# Mutations in a minibinder against a Rap guanine nucleotide exchange factor

Target sequence: CGQVLIKGKPDKLIHHLVDERDHNVDPHYVDDFLLTYRVFIRDPTTIFEKLMLWFADSIYRDKVARLVLLWVNNHFNDFETNDEMWNLLERFEGALERDGMHSQLSLLNIACSVK

Starting binder sequence: NEELIFMLRRDIAALESGEDGGDEGWTRLRNTLSAASRFLTARYGEPMDRRIKAFFLKAPDADETKRFLEAALAVAQ

Predicted starting complex, target first:
Amino acid sequence: CGQVLIKGKPDKLIHHLVDERDHNVDPHYVDDFLLTYRVFIRDPTTIFEKLMLWFADSIYRDKVARLVLLWVNNHFNDFETNDEMWNLLERFEGALERDGMHSQLSLLNIACSVK
Amino acid sequence: NEELIFMLRRDIAALESGEDGGDEGWTRLRNTLSAASRFLTARYGEPMDRRIKAFFLKAPDADETKRFLEAALAVAQ
Repeated sequence: CGQVLIKGKPDKLIHHLVDERDHNVDPHYVDDFLLTYRVFIRDPTTIFEKLMLWFADSIYRDKVARLVLLWVNNHFNDFETNDEMWNLLERFEGALERDGMHSQLSLLNIACSVK
Repeated sequence: NEELIFMLRRDIAALESGEDGGDEGWTRLRNTLSAASRFLTARYGEPMDRRIKAFFLKAPDADETKRFLEAALAVAQ
């Protein structure tokens, strides 16, 4: 019964992170997702990798950057205790720099340093 | 709170049965977990918020998740 929650791929839960229509109706969706996702998703790298793919799309780019900031600010343990997640975060920082998003990069660096 | 009690009972039963609800079922459970968390935090304050975050950080399995919902149900009734 518990393994059922891990066996599936909760694609809808992940895709709703960038669904513009759902976020206008539920402003807490991202916060709620980041609190509870470990019940459904054992490997957080699957989430982060999808975020990096969406980052390439100009429609989702700003949402993705904001989401990663929330993740670092509110759930830093996910990165601090997981080398793969830390490496993904570093790659994301490189993507922010490459794309000239220096304000967002500065906020992310500050969020990491206060931890 | 009658709405929260209904949500809790529905998802406790789903977890007990091992029901595979797919994306709809997982979305429903996420909403119930979030509502239960907000309810408990409103009732018991910041120490409870910290305990809830620690609970979810440990990636609870279905039985642990059911016990969390059952605890919230006991408080709500």

The target is the N-terminal Ras-GEF domain of a Caenorhabditis elegans Rap guanine nucleotide exchange factor. The site combines a largely nonpolar helical surface (target L13, Y29, F33, L35, T36, V39 and F40), the acidic target D32, an N-terminal loop and a polar edge around target N77. The 77-residue binder engages it mainly through helices 2 and 3.

All structures and outcomes are computational predictions, untested by experiment. Each variant is built on and compared with the current lead, initially the starting binder. Residues belong to the binder unless marked as the target's.

## L33->Q

L33, in helix 2, rests against target V39 and F40. Glutamine here is predicted to be strongly deleterious. No reliable binding pose emerges, probably because a polar amide is poorly suited to covering these hydrophobic side chains.

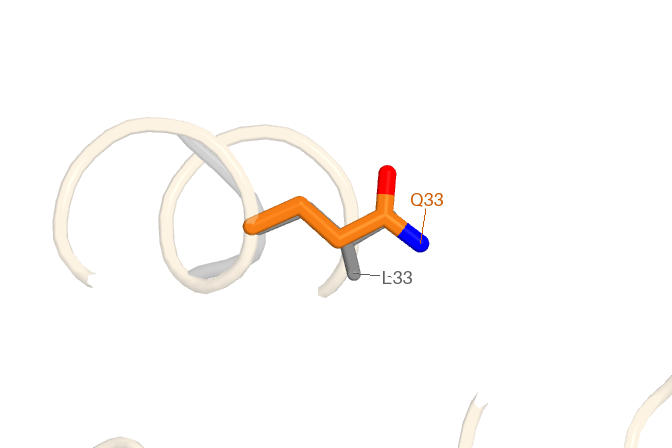
L33->Q, with the previous binder superposed on the new pose; close-ups show old side chains in gray, new ones in orange and any target residues in blue. Each close-up shows one of several predicted models, with close polar atoms joined by dashes; the description keeps to bonds found in a majority of the models.

## D23->I + R30->Y

In helix 2, D23 touches target K12, while R30 forms salt bridges with target D26 and D32 and lies against target Y29 and F40. The pair is predicted to be deleterious, with some uncertainty. I23 still touches target K12. Y30 contacts target L13, Y29, D32, F33 and F40 and hydrogen-bonds to the target Y29 backbone. These gains may not repay the lost salt bridges, although neither mutation is isolated.

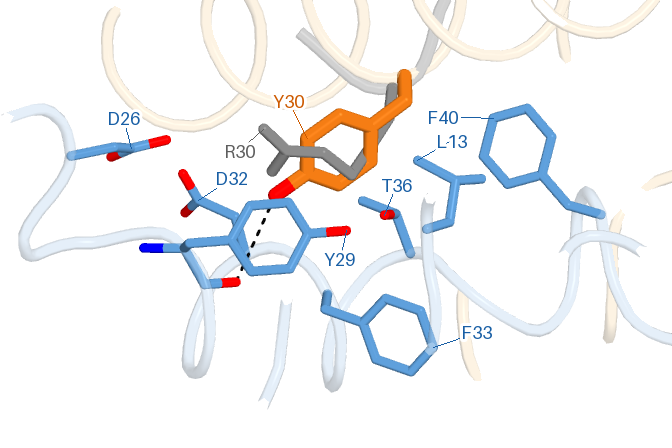
R30->Y among target L13, D26, Y29, D32, F33 and F40.

## S34->K + K53->F

S34 in helix 2 sits against target D32, and K53 in helix 3 grazes target L35. The predicted effect is strongly deleterious, and the binder cannot be placed reliably. Lysine may be too large for the serine's space despite its complementary charge, but either mutation could be responsible.

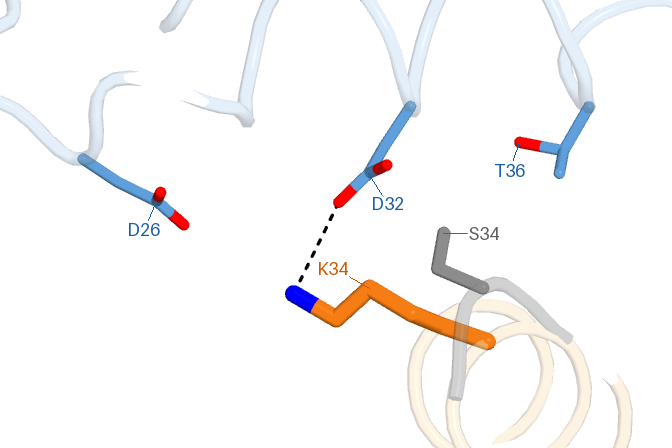
S34->K with target D26, D32 and T36.

## N1->D + E2->D + W26->F

The N-terminal N1 and E2 make no lasting target contact, whereas W26 in helix 2 covers target G8, K9, P10 and F40. This variant is predicted to be neutral and is not kept. The aspartates stay off the interface, and F26 meets target I6, K7, G8, P10, L13 and F40, suggesting that a smaller ring can serve here.

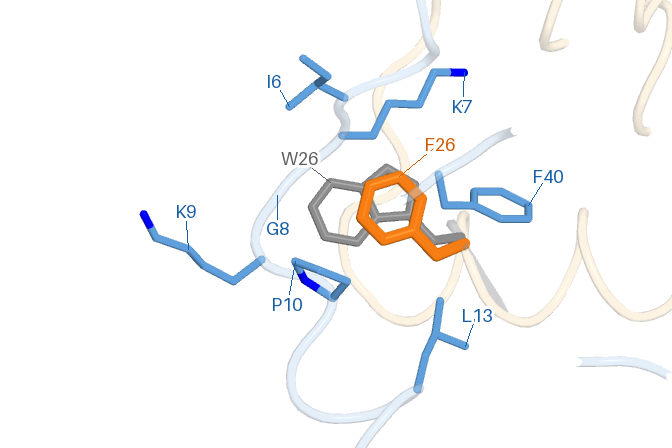
W26->F beside target I6 through P10, L13 and F40.

## L29->Y

L29, in helix 2, contacts target L5 and F40. Tyrosine is predicted to be neutral, so leucine stays. Y29 preserves those contacts and adds target I6; the position apparently accommodates a larger side chain without profiting from it.

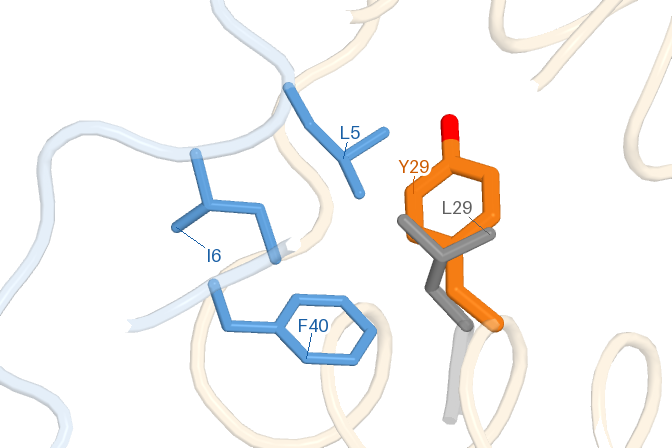
L29->Y with target L5, I6 and F40.

## D20->L + L29->V + S37->Q

Loop residue D20 has no stable target partner. In helix 2, L29 touches target L5 and F40, and S37 brushes target L35. Together the mutations are predicted to be strongly deleterious, leaving no dependable pose. Valine's shorter reach and lower helix propensity could contribute, but the three effects cannot be separated.

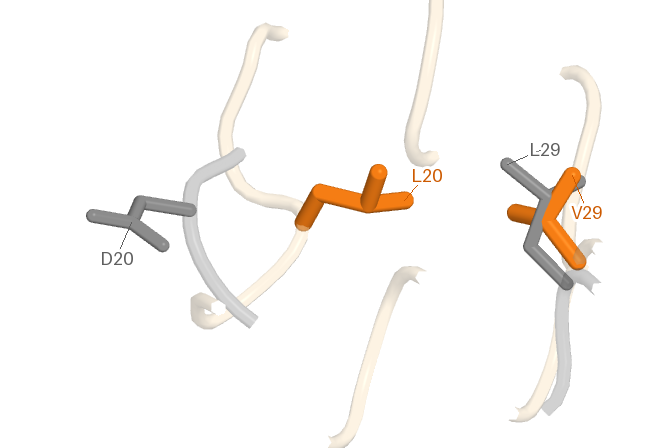
L29->V and D20->L, with the previous binder superposed on the new pose.

## R30->F

R30 pairs with target D26 and D32 and leans on target Y29 and F40. Its replacement is predicted to be beneficial, and this variant becomes the current lead. F30 gives up the salt bridges and nestles among target L13, Y29, D32, F33 and F40. Burying a nonpolar ring in this aromatic-rich pocket likely outweighs the lost charge pairing.

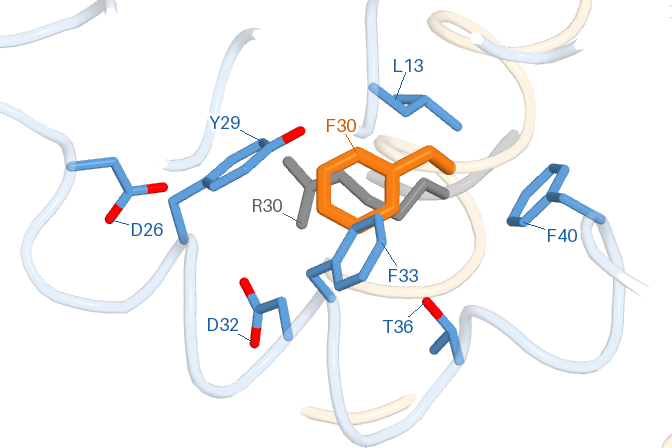
R30->F among target L13, D26, Y29, D32, F33 and F40.

## F56->S + A59->D

F56 in helix 3 covers target L35, T36 and V39; A59, in the following loop, lightly touches target R38. The combination is predicted to be strongly deleterious, with no well-defined complex. Losing the ring plausibly uncovers a hydrophobic patch, though the added charge may also matter.

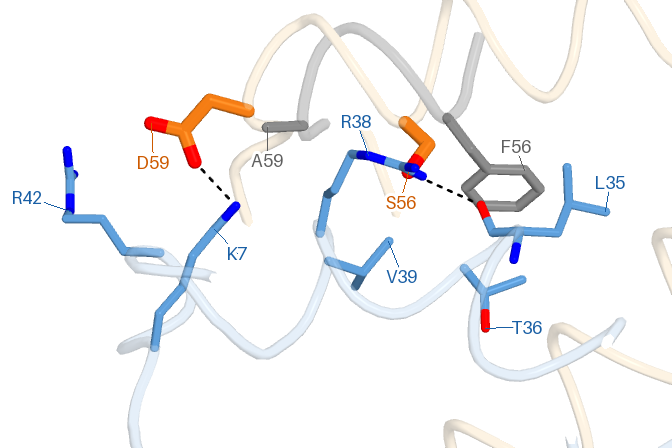
F56->S and A59->D with target L35, T36, R38, V39 and R42.

## K53->R

In the current lead, K53 lies along target L35. The prediction for arginine is neutral, and lysine is retained. R53 keeps that contact and hydrogen-bonds to the target N74 backbone, but losses elsewhere, including I52 against target L35, may offset the gain.

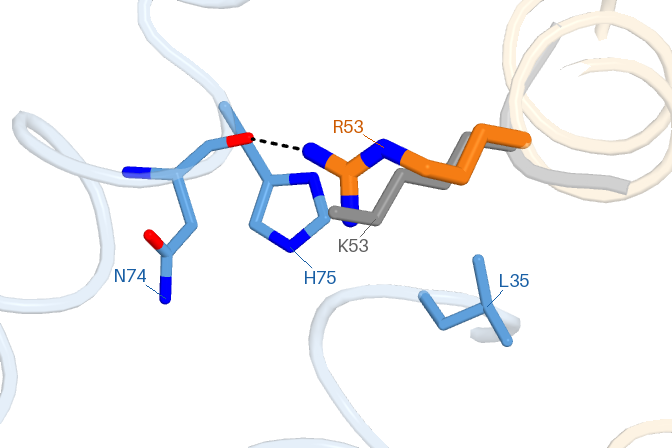
K53->R with target L35, N74 and H75.

## D20->P + D23->E + W26->M

D20 lacks a consistent partner, D23 touches target K12, and W26 now contacts target P10 and F40. Predicted to be slightly beneficial, all three mutations enter the current lead. P20 reaches target I6, while E23 only skims target K9, D11 and K12. M26 spans target G8, K9, P10, L13 and F40. Flexible methionine may follow this surface better, and proline may stiffen the binder loop, but their separate contributions are unknown.

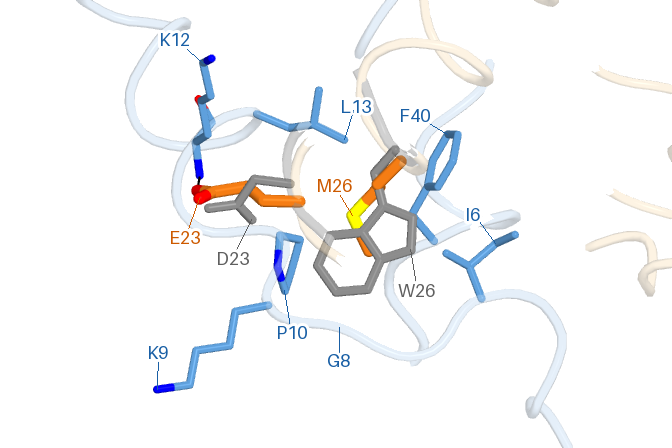
W26->M and D23->E with target G8, K9, P10, K12, L13 and F40.

## F30->Y

F30 occupies the pocket formed by target L13, Y29, D32, F33 and F40. Adding a hydroxyl is predicted to be deleterious. Y30 keeps these neighbors and hydrogen-bonds to the backbone of target Y29 and F33, but the binder shifts, and P20 and L29 lose target I6. Accommodating the hydroxyl seems to cost more than its bonds return, consistent with the earlier Y30 variant.

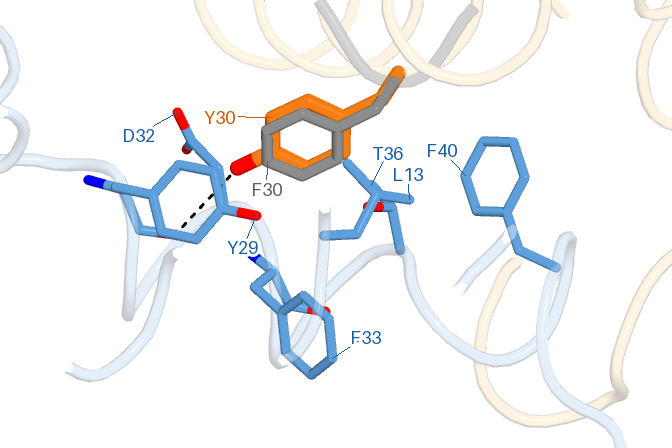
F30->Y among target L13, Y29, D32, F33, T36 and F40.

## L33->Y + R38->N + A59->D

L33 contacts target V39 and F40. Binder R38, also in helix 2, touches target H28 and forms a salt bridge with target D32, while A59 grazes target R38. This variant is predicted to be strongly deleterious and yields no credible pose. Crowding at position 33, the lost salt bridge and the new aspartate are all possible causes.

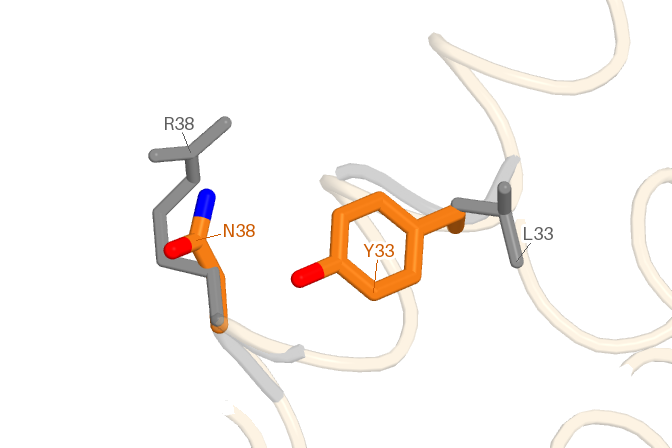
L33->Y and R38->N, with the previous binder superposed on the new pose.

## G21->L + L57->Q

Loop residue G21 makes no persistent target contact, and L57 in helix 3 meets target N77. A strongly deleterious effect is predicted, with the binder's placement unresolved. The loop may need glycine's backbone freedom, although this variant alone cannot distinguish the two mutations.

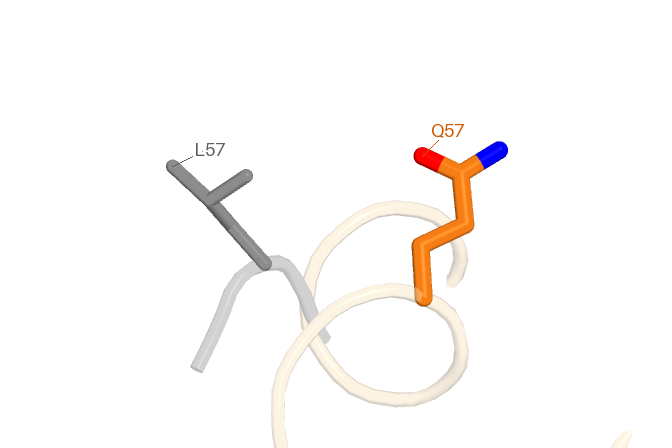
L57->Q, with the previous binder superposed on the new pose.

## D49->Y + L57->Q

In helix 3, D49 has no regular target contact, while L57 adjoins target N77. The pair is predicted to be slightly beneficial and joins the current lead. Y49 reaches target L35, and Q57 adds a hydrogen bond while staying against target N77. Either interaction could explain the gain. Glutamine's acceptability here points to G21->L as the likelier problem in the preceding variant.

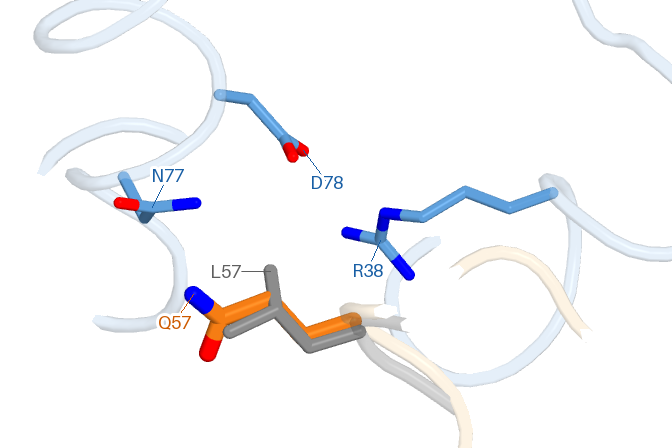
L57->Q with target R38, N77 and D78.

## E19->D + F56->D + A59->D

Loop residue E19 touches target K7, F56 covers target L35, T36 and V39, and A59 brushes target R38. These mutations are predicted to be strongly deleterious. In a shifted pose, D19 disengages, D56 forms a salt bridge with target R38, and D59 pairs with target K7 and R42. Y49 and K53 both lose target L35. The new charge pairs apparently cannot replace hydrophobic coverage.

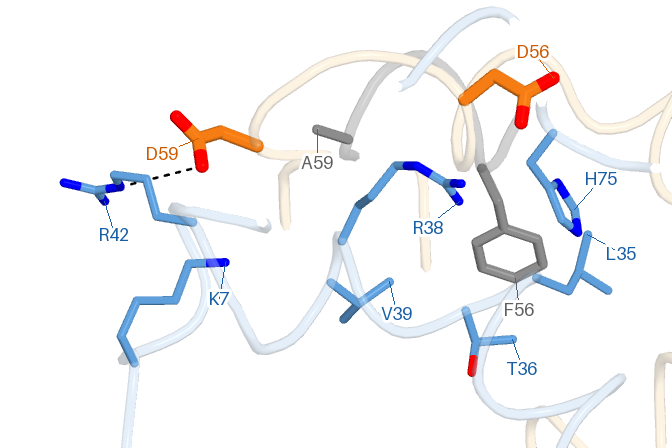
F56->D and A59->D with target K7, L35, T36, R38, V39 and R42.

## The resulting design and the target's preferences

The best design carries D20->P + D23->E + W26->M + R30->F + D49->Y + L57->Q. It is predicted to be far better than the starting binder, with a confidently modelled interface.

Final sequence: NEELIFMLRRDIAALESGEPGGEEGMTRLFNTLSAASRFLTARYGEPMYRRIKAFFQKAPDADETKRFLEAALAVAQ

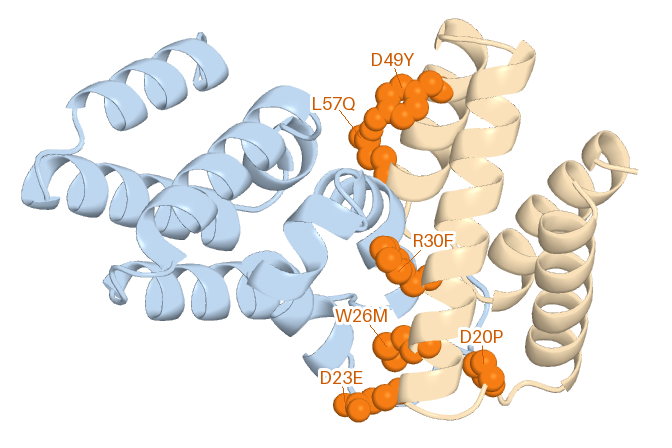
The final complex, with the target pale blue, the binder pale orange and side chains that differ from the start as orange spheres.

The predictions favor a hydrophobic center: phenylalanine at 30 in the pocket lined by target L13, Y29, F33 and F40, leucine at 33 against target V39 and F40, and phenylalanine at 56 over target L35, T36 and V39. Single mutations support the choices at 30 and 33, whereas the case for F56 rests on combinations that also contain A59->D. Positions 26 and 29 accept more than one sizeable, mostly nonpolar side chain.

Around this center, the favored design places P20 against target I6, Y49 against target L35 and the Q57 amide at target N77. It keeps the small S34 and positive R38 beside target D32.

The predictions disfavor a hydroxyl on the ring at 30, a polar residue at 33, and trading the ring at 56 for a small or charged side chain. With less certainty, since these were tested only in combination, they also argue against replacing G21, shortening L29, enlarging S34 or placing aspartate at 59.